# Sequence changes in an antibody Fv directed at a Flavobacterium TonB domain protein

The target was a TonB C-terminal domain-containing protein from Flavobacterium.

Target sequence: MIIITSCQKESSKPAIVNPPLKVKKEAPKKTVFEYGVDENDKEIYNRTLVDSSPEYPGGINKFNIFLTKTYVMPKEAVENEAMGGIFTSFVIEKDGTLSQIKLLRDFGYGSGEELVRVLKLSPNWTPALKGGKRVRYIYSFPFYVK

Starting Fv, with VH and VL each numbered sequentially: VH: QVQLQESGPGLVKPSETLSLTCTVSGFSEYSGFWHWVRQAPGKGLEWLGVIFPEGYQQYNTPFTSRLTISVDTSKNQFSLKLSSVTAADTAVYYCARSDSRYEDHWGQGTLVTVSS VL: EIVLTQSPDFQSVTPKEKVTITCRASQSLYNMLHWYQQKPDQSPKLLIKHVKQLTSGIPSRFSGSGSGTDFTLTINSLEAEDAATYYCQQDYFPTITFGQGTKLEIK

Co-folded model of the target and the binder:
């Protein structure tokens, strides 16, 4: 494999910063829910196949806060001093709802079932976009209890 | 119910790529997560890597540059490719499936010998 | 990398006696430690999940204990069929590793 360096010999002084002429308020961006849906597209996409990834309202940090605040350590887990990671997958539907919530790994004592309960309480996400259309998207998120 | 069968060449030449396929049968859904594990003759179990239903993969550190695990859901098959093999890669190779209930299923294992 | 170190590597045991195998982790695993049995020429079989929970069909003479970095597998009254190699295994996300194994033989 040969890496070819660009050899443009023109003046290379970068425009270091073009200060904005005047700061204006941006026009509101089109919301993801204004994009259309292909009702015949049943496929579930992953991160590499979409133009825009789905997002929890306010971003991933807000999702983590939601999980942490809502999750209740099961009594049996407390009694056995159990803790660890819980790995789930779920589909973010074209309307932003979560479906097909699957528990892949937990630390026993009902720890995973509680996370499934919590995920069922999630607000709608913004769905993924592909080709200007809202699409179904499979998501996974490890959640560590303490 | 779930049964796993490893298949592939039993003999691979040094510097070539070892390729194995795990075929899944039974009435289980495609959920769960899948491992490749190997065992050199007279030695212990060595985890190679895992793949999850959503495509997440993790490899054991010594193998990250040489190992690829893939899945073909249309054929109910999981594959392993290990490049640039040496005699040290001679082992019995197992595929295994596990889920959140820790209901493990293991293939019978297949011996792969790396030799000229 | 999480390293699991088992002790002993080998043990020759009289039937009906108690057997103890230890597993030490290079970092805390909480309860993400499991035990496998592998009989000669067979695939590994999961005995115990999450430190102490027996899996289906495993005799009650097997038990597990420990937490954090120190774990123990106990066979309270060894049977001849228990001659095998035993591995601890961790899956404290995202990695999976096995201990080096403990081979049990019958005297």
């Amino acid at each position: 494999m040969i890496i070819i360096t660009s050899c443009q010999k023109e003046s290379s002084k970068p425009a270091i910063v073009n200060p904005p002429l005047k700061v204006k308020k941006e026009a509101p961006k089109k919301t993801v829910f204004e994009y259309g849906v292909d009702e015949n597209d049943k496929e579930i996409y992953n991160r590499t196949l979409v133009d825009s990834s789905p997002e929890y309202p306010g971003g991933i940090n807000k999702f983590n806060i939601f999980l942490t605040k809502t999750y209740v350590m099961p009594k049996e887990a407390v009694e056995n001093e159990a803790m660890g990671g819980i790995f789930t997958s779920f589909v973010i539907e074209k309307d932003g709802t979560l479906s097909q919530i699957k528990l892949l790994r937990d630390f026993g004592y009902g720890s995973g079932e509680e996370l499934v309960r919590v995920l069922k309480l999630s607000p709608n996400w913004t769905p993924a976009l592909k080709g200007g259309k809202r699409v179904r998207y499979i998501y996974s998120f490890p959640f560590y209890v303490k | 119910q779930v049964q796993l069968q490893e298949s592939g060449p039993g003999l691979v030449k040094p510097s070539e790529t070892l390729s194995l396929t795990c075929t899944v049968s039974g009435f289980s859904e495609y959920s769960g997560f899948w491992h490749w594990v190997r065992q050199a003759p007279g030695k212990g179990l060595e985890w190679l890597g895992v793949i999850f239903p959503e495509g997440y993969q993790q490899y054991n550190t010594p193998f990250t540059s040489r190992l690829t695990i893939s899945v073909d859901t249309s054929k109910n098959q999981f594959s392993l490719k290990l490049s640039s093999v040496t005699a040290a890669d001679t082992a019995v190779y197992y595929c295994a499936r596990s889920d959140s209930r820790y209901e493990d299923h293991w293939g019978q294992g297949t011996l792969v010998t790396v030799s000229s | 990398e999480i390293v699991l170190t088992q002790s002993p590597d080998f043990q020759s045991v009289t039937p009906k006696e108690k057997v103890t195998i230890t597993c030490r982790a290079s970092q805390s695993l909480y309860n993400m430690l499991h035990w496998y049995q592998q009989k000669p020429d067979q695939s590994p079989k999961l005995l115990i999940k999450h430190v102490k929970q027996l899996t289906s069909g495993i005799p009650s003479r097997f038990s597990g204990s420990g937490s954090g970095t120190d774990f123990t597998l106990t066979i309270n009254s060894l049977e001849a069929e228990d001659a095998a190699t035993y591995y601890c295994q961790q899956d404290y996300f995202p990695t999976i590793t096995f201990g080096q194994g403990t081979k049990l033989e019958i005297k």

All structures and binding outcomes described here were computational predictions, and none came from an experiment.

## 1. VH p.Phe33Met and VL p.Tyr92Arg

Predicted binding was essentially unchanged by VH p.Phe33Met and VL p.Tyr92Arg, so the starting Fv remained the running best. In CDR-H1, methionine lay against target Leu104 and Arg105 as phenylalanine had, suggesting that a ring was dispensable there. VL residue 92, in CDR-L3, only grazed the target in either form. The Fv shifted, and VH Ser98 gained a hydrogen bond to target Arg105 without net benefit.

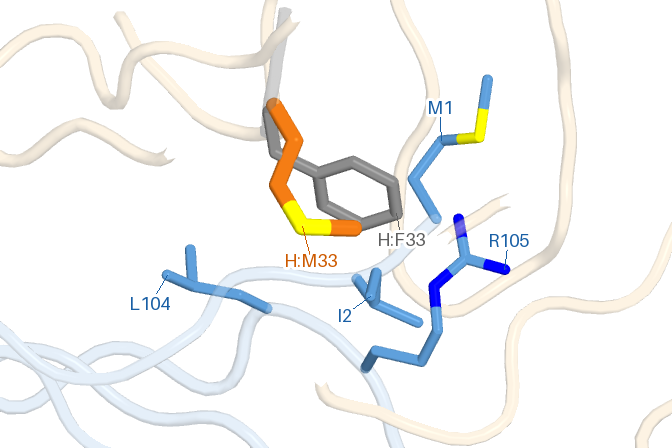
VH p.Phe33Met near target Leu104 and Arg105 (blue), with the old side chain in gray, the new one in orange and the earlier binder overlaid on the new pose. These views use one predicted model apiece and draw its polar contacts as dashes; the text counts only contacts that most of the models share.

## 2. VH p.Tyr102Thr and VL p.Met32Asn

The pair VH p.Tyr102Thr and VL p.Met32Asn was predicted to be tolerated, but was not retained. Threonine in CDR-H3 gave up the tyrosine's packing against target Arg105. In CDR-L1, asparagine exchanged the methionine's contacts with target Asp106 and Phe107 for a hydrogen bond to the backbone of target Met83. Gains and losses may have balanced in the shifted pose.

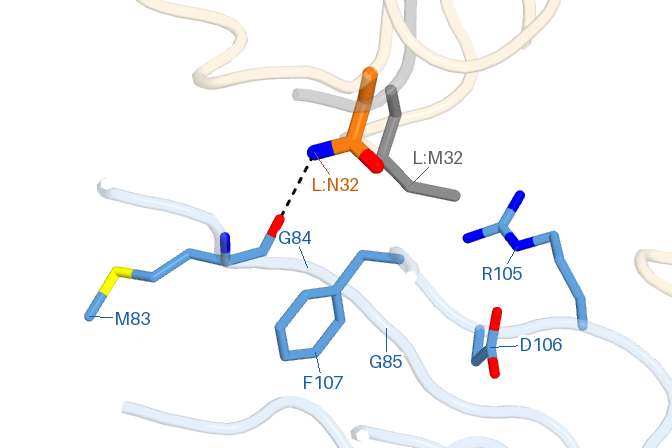
VL p.Met32Asn with target Met83, Asp106 and Phe107.

## 3. VH p.Ser100Met and VL p.Met32Asn

Combining VH p.Ser100Met with VL p.Met32Asn left predicted binding level, and the running best stood. VH Ser100, in CDR-H3, had hydrogen-bonded to the backbone of target Leu103 and paired main chain to main chain with target Leu104. Methionine lost those bonds but extended its packing to target Arg105, perhaps in compensation. VL Asn32 again bonded to the backbone of target Met83.

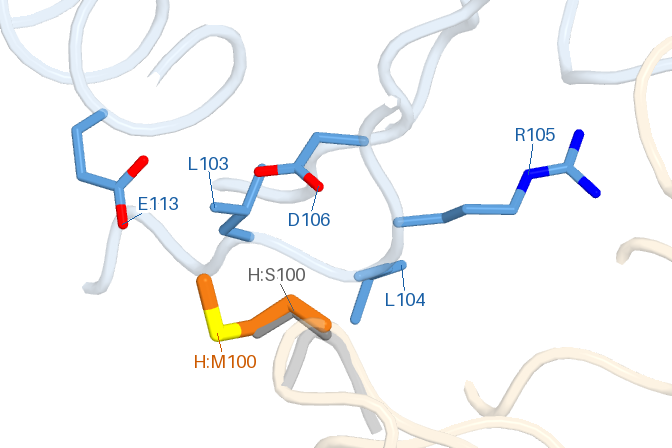
VH p.Ser100Met beside target Leu103, Leu104 and Arg105.

## 4. VL p.Asn31Thr and p.Met32Phe

With VL p.Asn31Thr and p.Met32Phe, the design came out behind in the prediction and was discarded. Both original CDR-L1 residues had rested against target Phe107, and the asparagine had hydrogen-bonded to its backbone. The altered Fv could not be placed reliably on the target, so its contacts offered no explanation and neither change could be singled out.

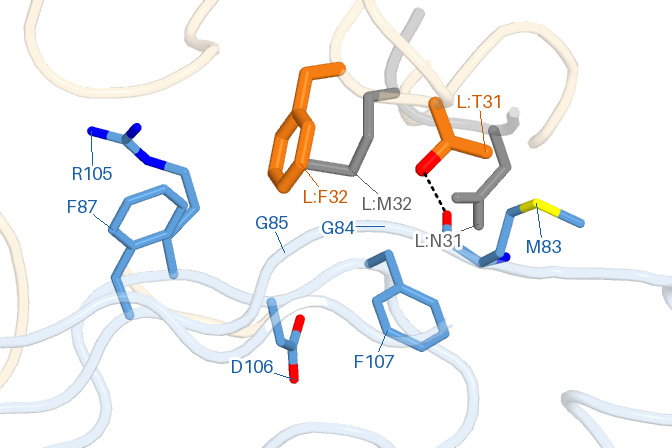
VL p.Asn31Thr and p.Met32Phe with target Met83, Asp106 and Phe107.

## 5. VH p.Pro53Phe and VL p.Tyr30Phe

Together, VH p.Pro53Phe and VL p.Tyr30Phe were predicted to be damaging, and neither was kept. The CDR-H2 proline had made no stable contact, whereas the CDR-L1 tyrosine had leaned on target Met83. Replacing proline can alter a loop's shape, and phenylalanine lacks tyrosine's hydroxyl, but the new pose was too uncertain to support either explanation.

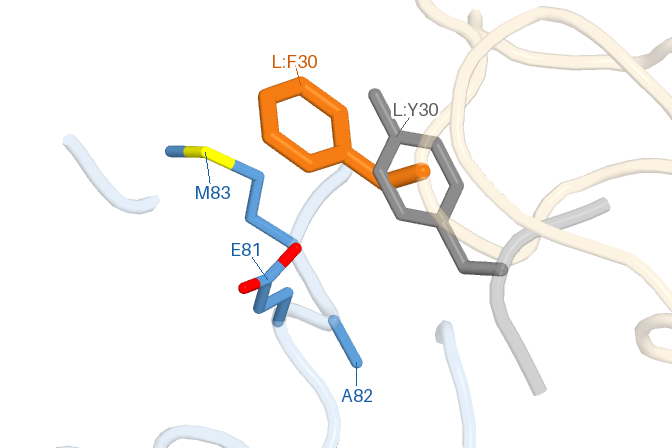
VL p.Tyr30Phe near target Glu81, Ala82 and Met83.

## 6. VH p.Phe33Leu and p.Arg101Lys

Predicted binding improved with VH p.Phe33Leu and p.Arg101Lys, and this design became the running best. Leucine touched target Leu104 and Arg105, as phenylalanine had, while VH residue 101 in CDR-H3 made no lasting contact before or after. A branched aliphatic side chain may have let the Fv settle differently, since the pose moved, but the contacts did not identify the source of the gain.

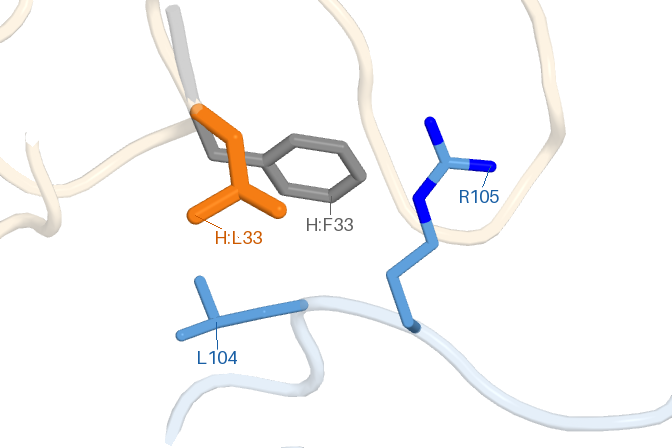
VH p.Phe33Leu against target Leu104 and Arg105, with the earlier binder overlaid on the new pose.

## 7. VH p.Tyr30Asn and VL p.Met32His

The design carrying VH p.Tyr30Asn and VL p.Met32His came out about even in the prediction and was not adopted. The CDR-H1 change removed only a glancing contact with target Ile138. Histidine kept the methionine's contact with target Phe107, reached target Arg105 and hydrogen-bonded to the backbone of target Gly85. Meanwhile, VL Phe93 lost its packing with target Phe87 and Pro142, possibly offsetting those additions.

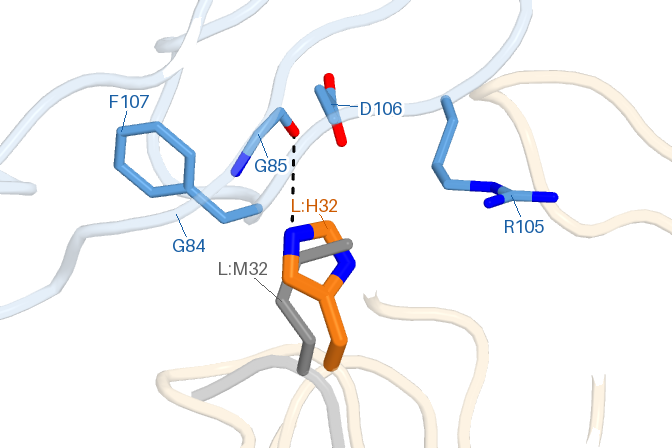
VL p.Met32His among target Gly85, Arg105 and Phe107.

## 8. VH p.Phe52Asp and p.Glu54Ala

The CDR-H2 changes VH p.Phe52Asp and p.Glu54Ala put the design far ahead in the prediction, making it the running best. Aspartate replaced the phenylalanine's contact with target Phe87 by a hydrogen bond to target Ser140. Alanine lay along the target strand from Ile138 to Ser140, adding Tyr139 to the residues that glutamate had touched. VH Tyr56 now met target Phe87, and VL Asn31 gained a bond to the backbone of target Met83. A small side chain near a hydrogen-bond acceptor plausibly allowed a closer fit to the strand, although this design did not separate their contributions.

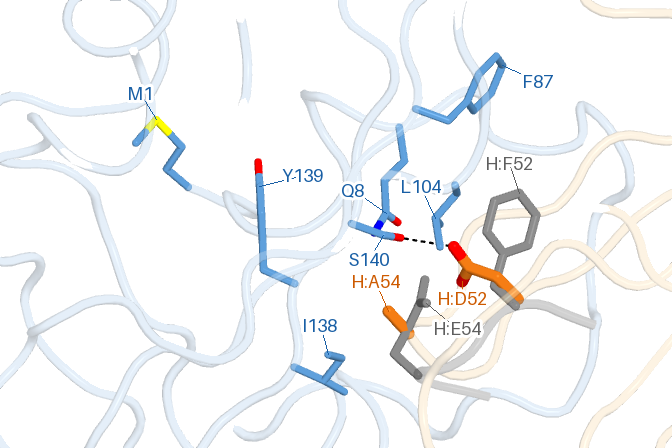
VH p.Phe52Asp and p.Glu54Ala with target Phe87, Ile138, Tyr139 and Ser140.

## 9. VH p.Ala54Ile and p.Ser100Met

Introducing VH p.Ala54Ile and p.Ser100Met left predicted binding about the same, and the running best was retained. Isoleucine touched target Gln100 and Ile138 but no longer Tyr139 or Ser140, while methionine again traded hydrogen bonds for broader packing. As the Fv moved, VH Asp52 left target Ser140 for a salt bridge with target Lys102, and VL Asp91 lost its bridge to target Arg105. One set of interactions appeared to substitute for another.

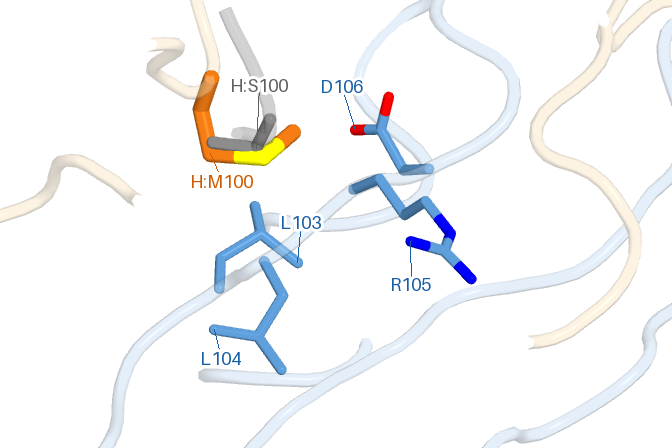
VH p.Ser100Met alongside target Leu103, Leu104, Arg105 and Asp106.

## 10. VH p.Gly55Phe

On its own, VH p.Gly55Phe was predicted to be advantageous and entered the running best. Glycine at this CDR-H2 position had made no consistent contact. Phenylalanine lay against the target loop of Asn46, Arg47 and Thr48, and its backbone hydrogen-bonded to that arginine. The gain probably came from extending the interface with a broad aromatic surface where there had been no side chain.

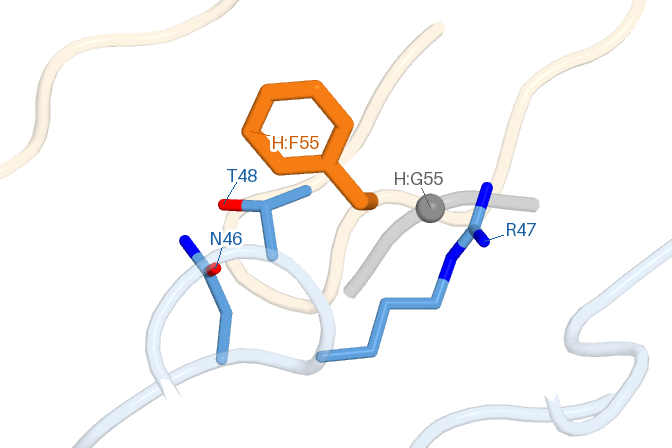
VH p.Gly55Phe beside target Asn46, Arg47 and Thr48.

## 11. VH p.Leu33Val

The change VH p.Leu33Val reduced predicted binding, so leucine stayed. Valine still touched target Leu104 but no longer reached target Arg105. In the shifted pose, VH Ala54 lost contact with target Ser140, and VH Phe55 with target Arg47 and Thr48. Because phenylalanine, methionine and leucine had all reached the target's Arg105, valine was probably too short.

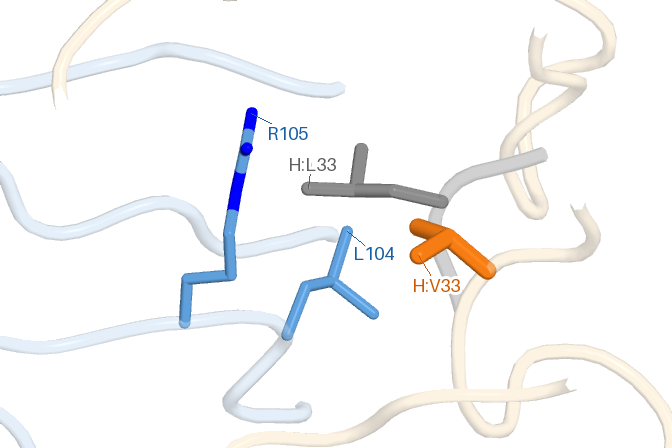
VH p.Leu33Val near target Leu104 and Arg105.

## 12. VH p.Ala54Leu and VL p.Asp91Asn

The design with VH p.Ala54Leu and VL p.Asp91Asn fell far behind in the prediction and was rejected. Leucine merely brushed target Ile138, and the hydrogen bonds from VH Asp52 to target Ser140 and from VH Phe55 to target Arg47 disappeared. In CDR-L3, neutral asparagine stayed against target Arg105 and formed a backbone hydrogen bond, but lost the salt bridge. Bulk at VH position 54 may have displaced CDR-H2, as suspected with isoleucine, though the lost charge could also have contributed.

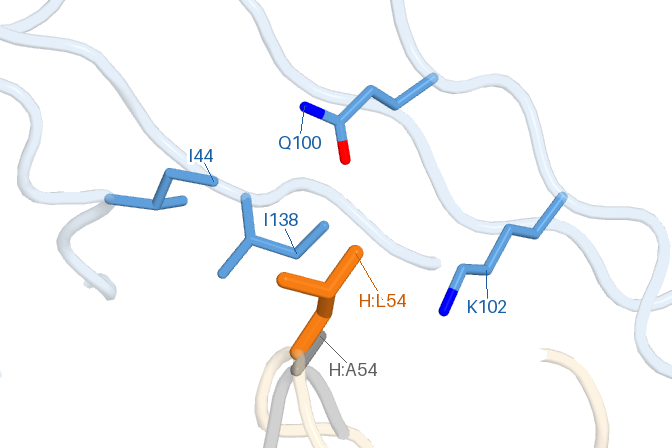
VH p.Ala54Leu with target Gln100, Lys102 and Ile138, the earlier binder overlaid on the new pose.

## 13. VH p.Asp52Ser

Tested alone, VH p.Asp52Ser was predicted to be damaging and was not carried forward. Serine scarcely reached target Ser140, to which aspartate had hydrogen-bonded. This suggested that aspartate offered more than relief from phenylalanine's bulk, its carboxylate having the reach to accept a bond from the target hydroxyl.

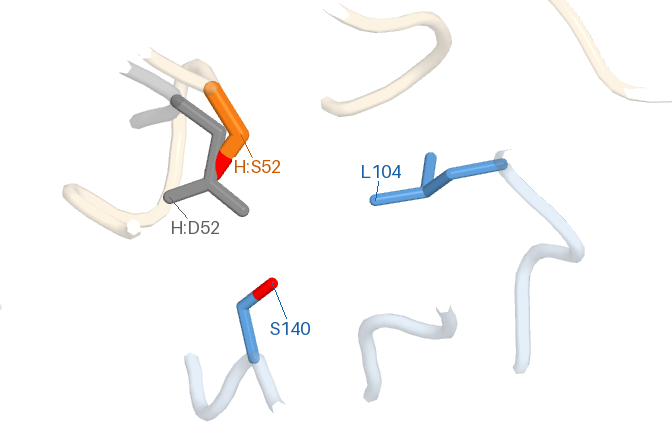
VH p.Asp52Ser with target Leu104 and Ser140.

## 14. VL p.Tyr30Leu, p.Asn31Pro, p.Lys52Glu and p.Asp91Asn

When VL p.Tyr30Leu, p.Asn31Pro, p.Lys52Glu and p.Asp91Asn were combined, predicted binding was reduced and the running best stood. Leucine only skimmed target Met83, where tyrosine had packed. Proline, which cannot donate hydrogen bonds, lost those from VL Asn31 to the backbone of target Met83 and Phe107. Glutamate in CDR-L2 gave up faint contacts with target Asn80 and Tyr109, and VL Asn91 again lacked the salt bridge to target Arg105. The polar losses were a plausible cause, but no single change could be blamed.

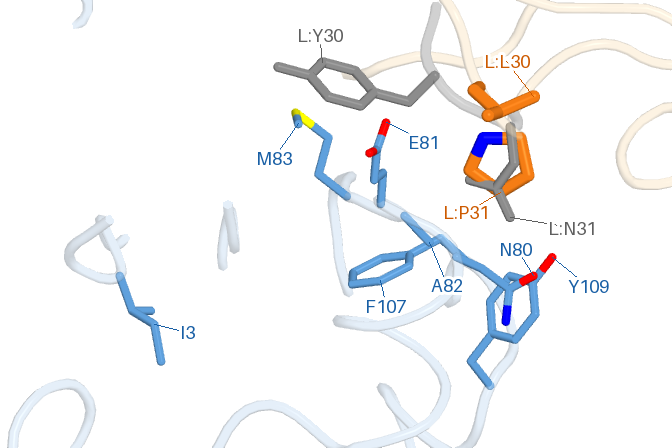
VL p.Tyr30Leu and p.Asn31Pro near target Ala82, Met83, Phe107 and Tyr109.

## 15. VH p.Pro53Leu and p.Ser98Trp, VL p.Phe93His and p.Pro94Phe

A design joining VH p.Pro53Leu and p.Ser98Trp to VL p.Phe93His and p.Pro94Phe came out ahead in the prediction and became the running best. All the replaced residues had made only marginal contact. The VH Leu53 backbone now hydrogen-bonded to target Asn46, and VH Trp98 in CDR-H3 lay against target Arg105, a pairing that can favor cation–π attraction. In CDR-L3, VL Phe94 covered target Phe87, Pro142 and Tyr144, while VL His93 remained peripheral. The added aromatic packing may have helped, although its effect was not isolated.

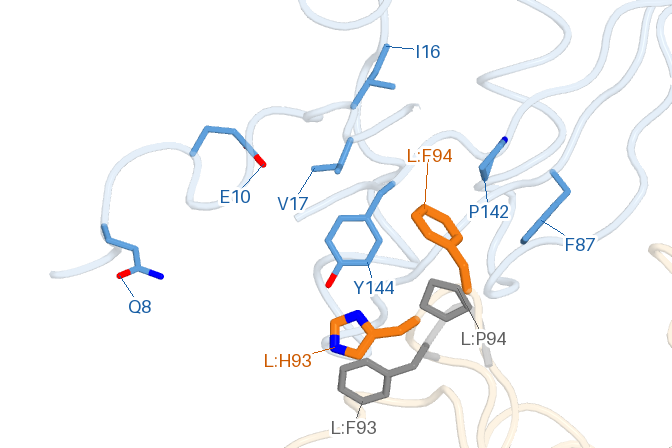
VL p.Phe93His and p.Pro94Phe with target Phe87, Pro142 and Tyr144.

## 16. VL p.Tyr92Leu

The change VL p.Tyr92Leu was predicted to be tolerated, without displacing the running best. Tyrosine had touched target Gly84 and Tyr144 and hydrogen-bonded to the latter. Leucine instead formed a main-chain bond with target Gly85, and the VL His93 backbone bonded to target Arg105, apparently an even exchange.

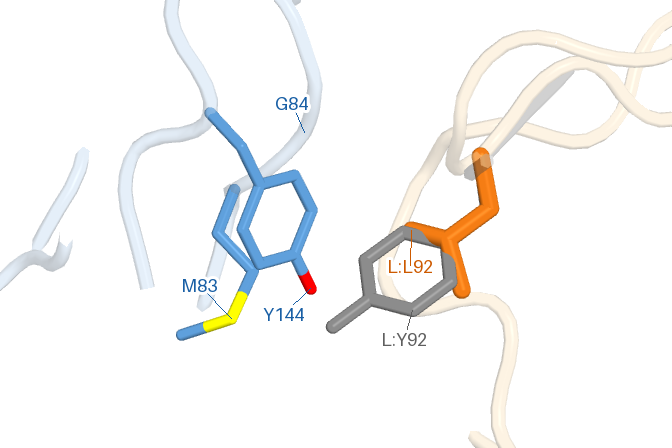
VL p.Tyr92Leu beside target Met83, Gly84 and Tyr144.

## The resulting Fv and the target's preferences

Design 15 was the best overall and came out far ahead of the starting Fv in the prediction, with a confidently modelled interface. It accumulated the changes of designs 6, 8, 10 and 15.

Final Fv: VH: QVQLQESGPGLVKPSETLSLTCTVSGFSEYSGLWHWVRQAPGKGLEWLGVIDLAFYQQYNTPFTSRLTISVDTSKNQFSLKLSSVTAADTAVYYCARWDSKYEDHWGQGTLVTVSS VL: EIVLTQSPDFQSVTPKEKVTITCRASQSLYNMLHWYQQKPDQSPKLLIKHVKQLTSGIPSRFSGSGSGTDFTLTINSLEAEDAATYYCQQDYHFTITFGQGTKLEIK

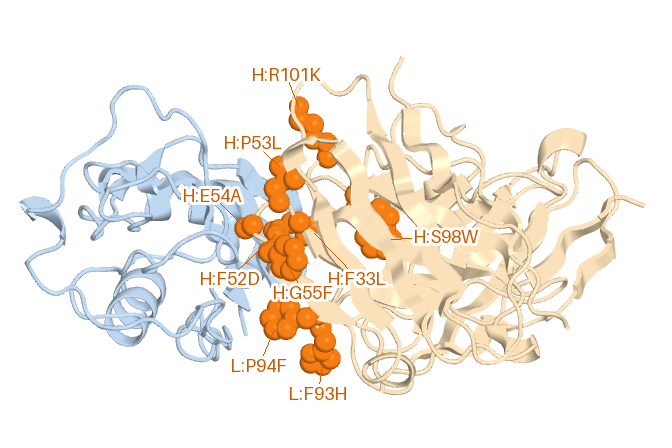
The final complex, with the target in pale blue, the binder in pale orange and side chains that differ from the start as orange spheres.

In CDR-H2, the predictions favored aspartate at VH 52 to bond with target Ser140, a small alanine at VH 54 against the same strand, and phenylalanine at VH 55 on the target's Asn46–Thr48 loop. Around target Leu104 and Arg105, the preferred design had an aliphatic leucine at VH 33 and aromatic residues at VH 98 and 102, while VH Ser100 bonded to the strand's backbone.

In the light chain, the favored arrangement placed VL Tyr30 on target Met83, with VL Asn31 and His50 as polar partners for the backbone of the target loops. An aromatic VL Phe94 shared the target's Phe87–Pro142 patch with VH Tyr56. Some replacements were tolerated at VL 32 and 92 and at VH 100 and 102.

The predictions argued most directly against shortening VH 33 to valine or VH 52 to serine. Evidence from combined changes also cautioned against bulk at VH 54, where isoleucine was tolerated only alongside a rearranged interface, and against replacing VL Tyr30 or Asn31. Both designs that neutralized VL Asp91 came out behind, but its salt bridge was not among the final design's modelled contacts, so the need for that charge remained uncertain.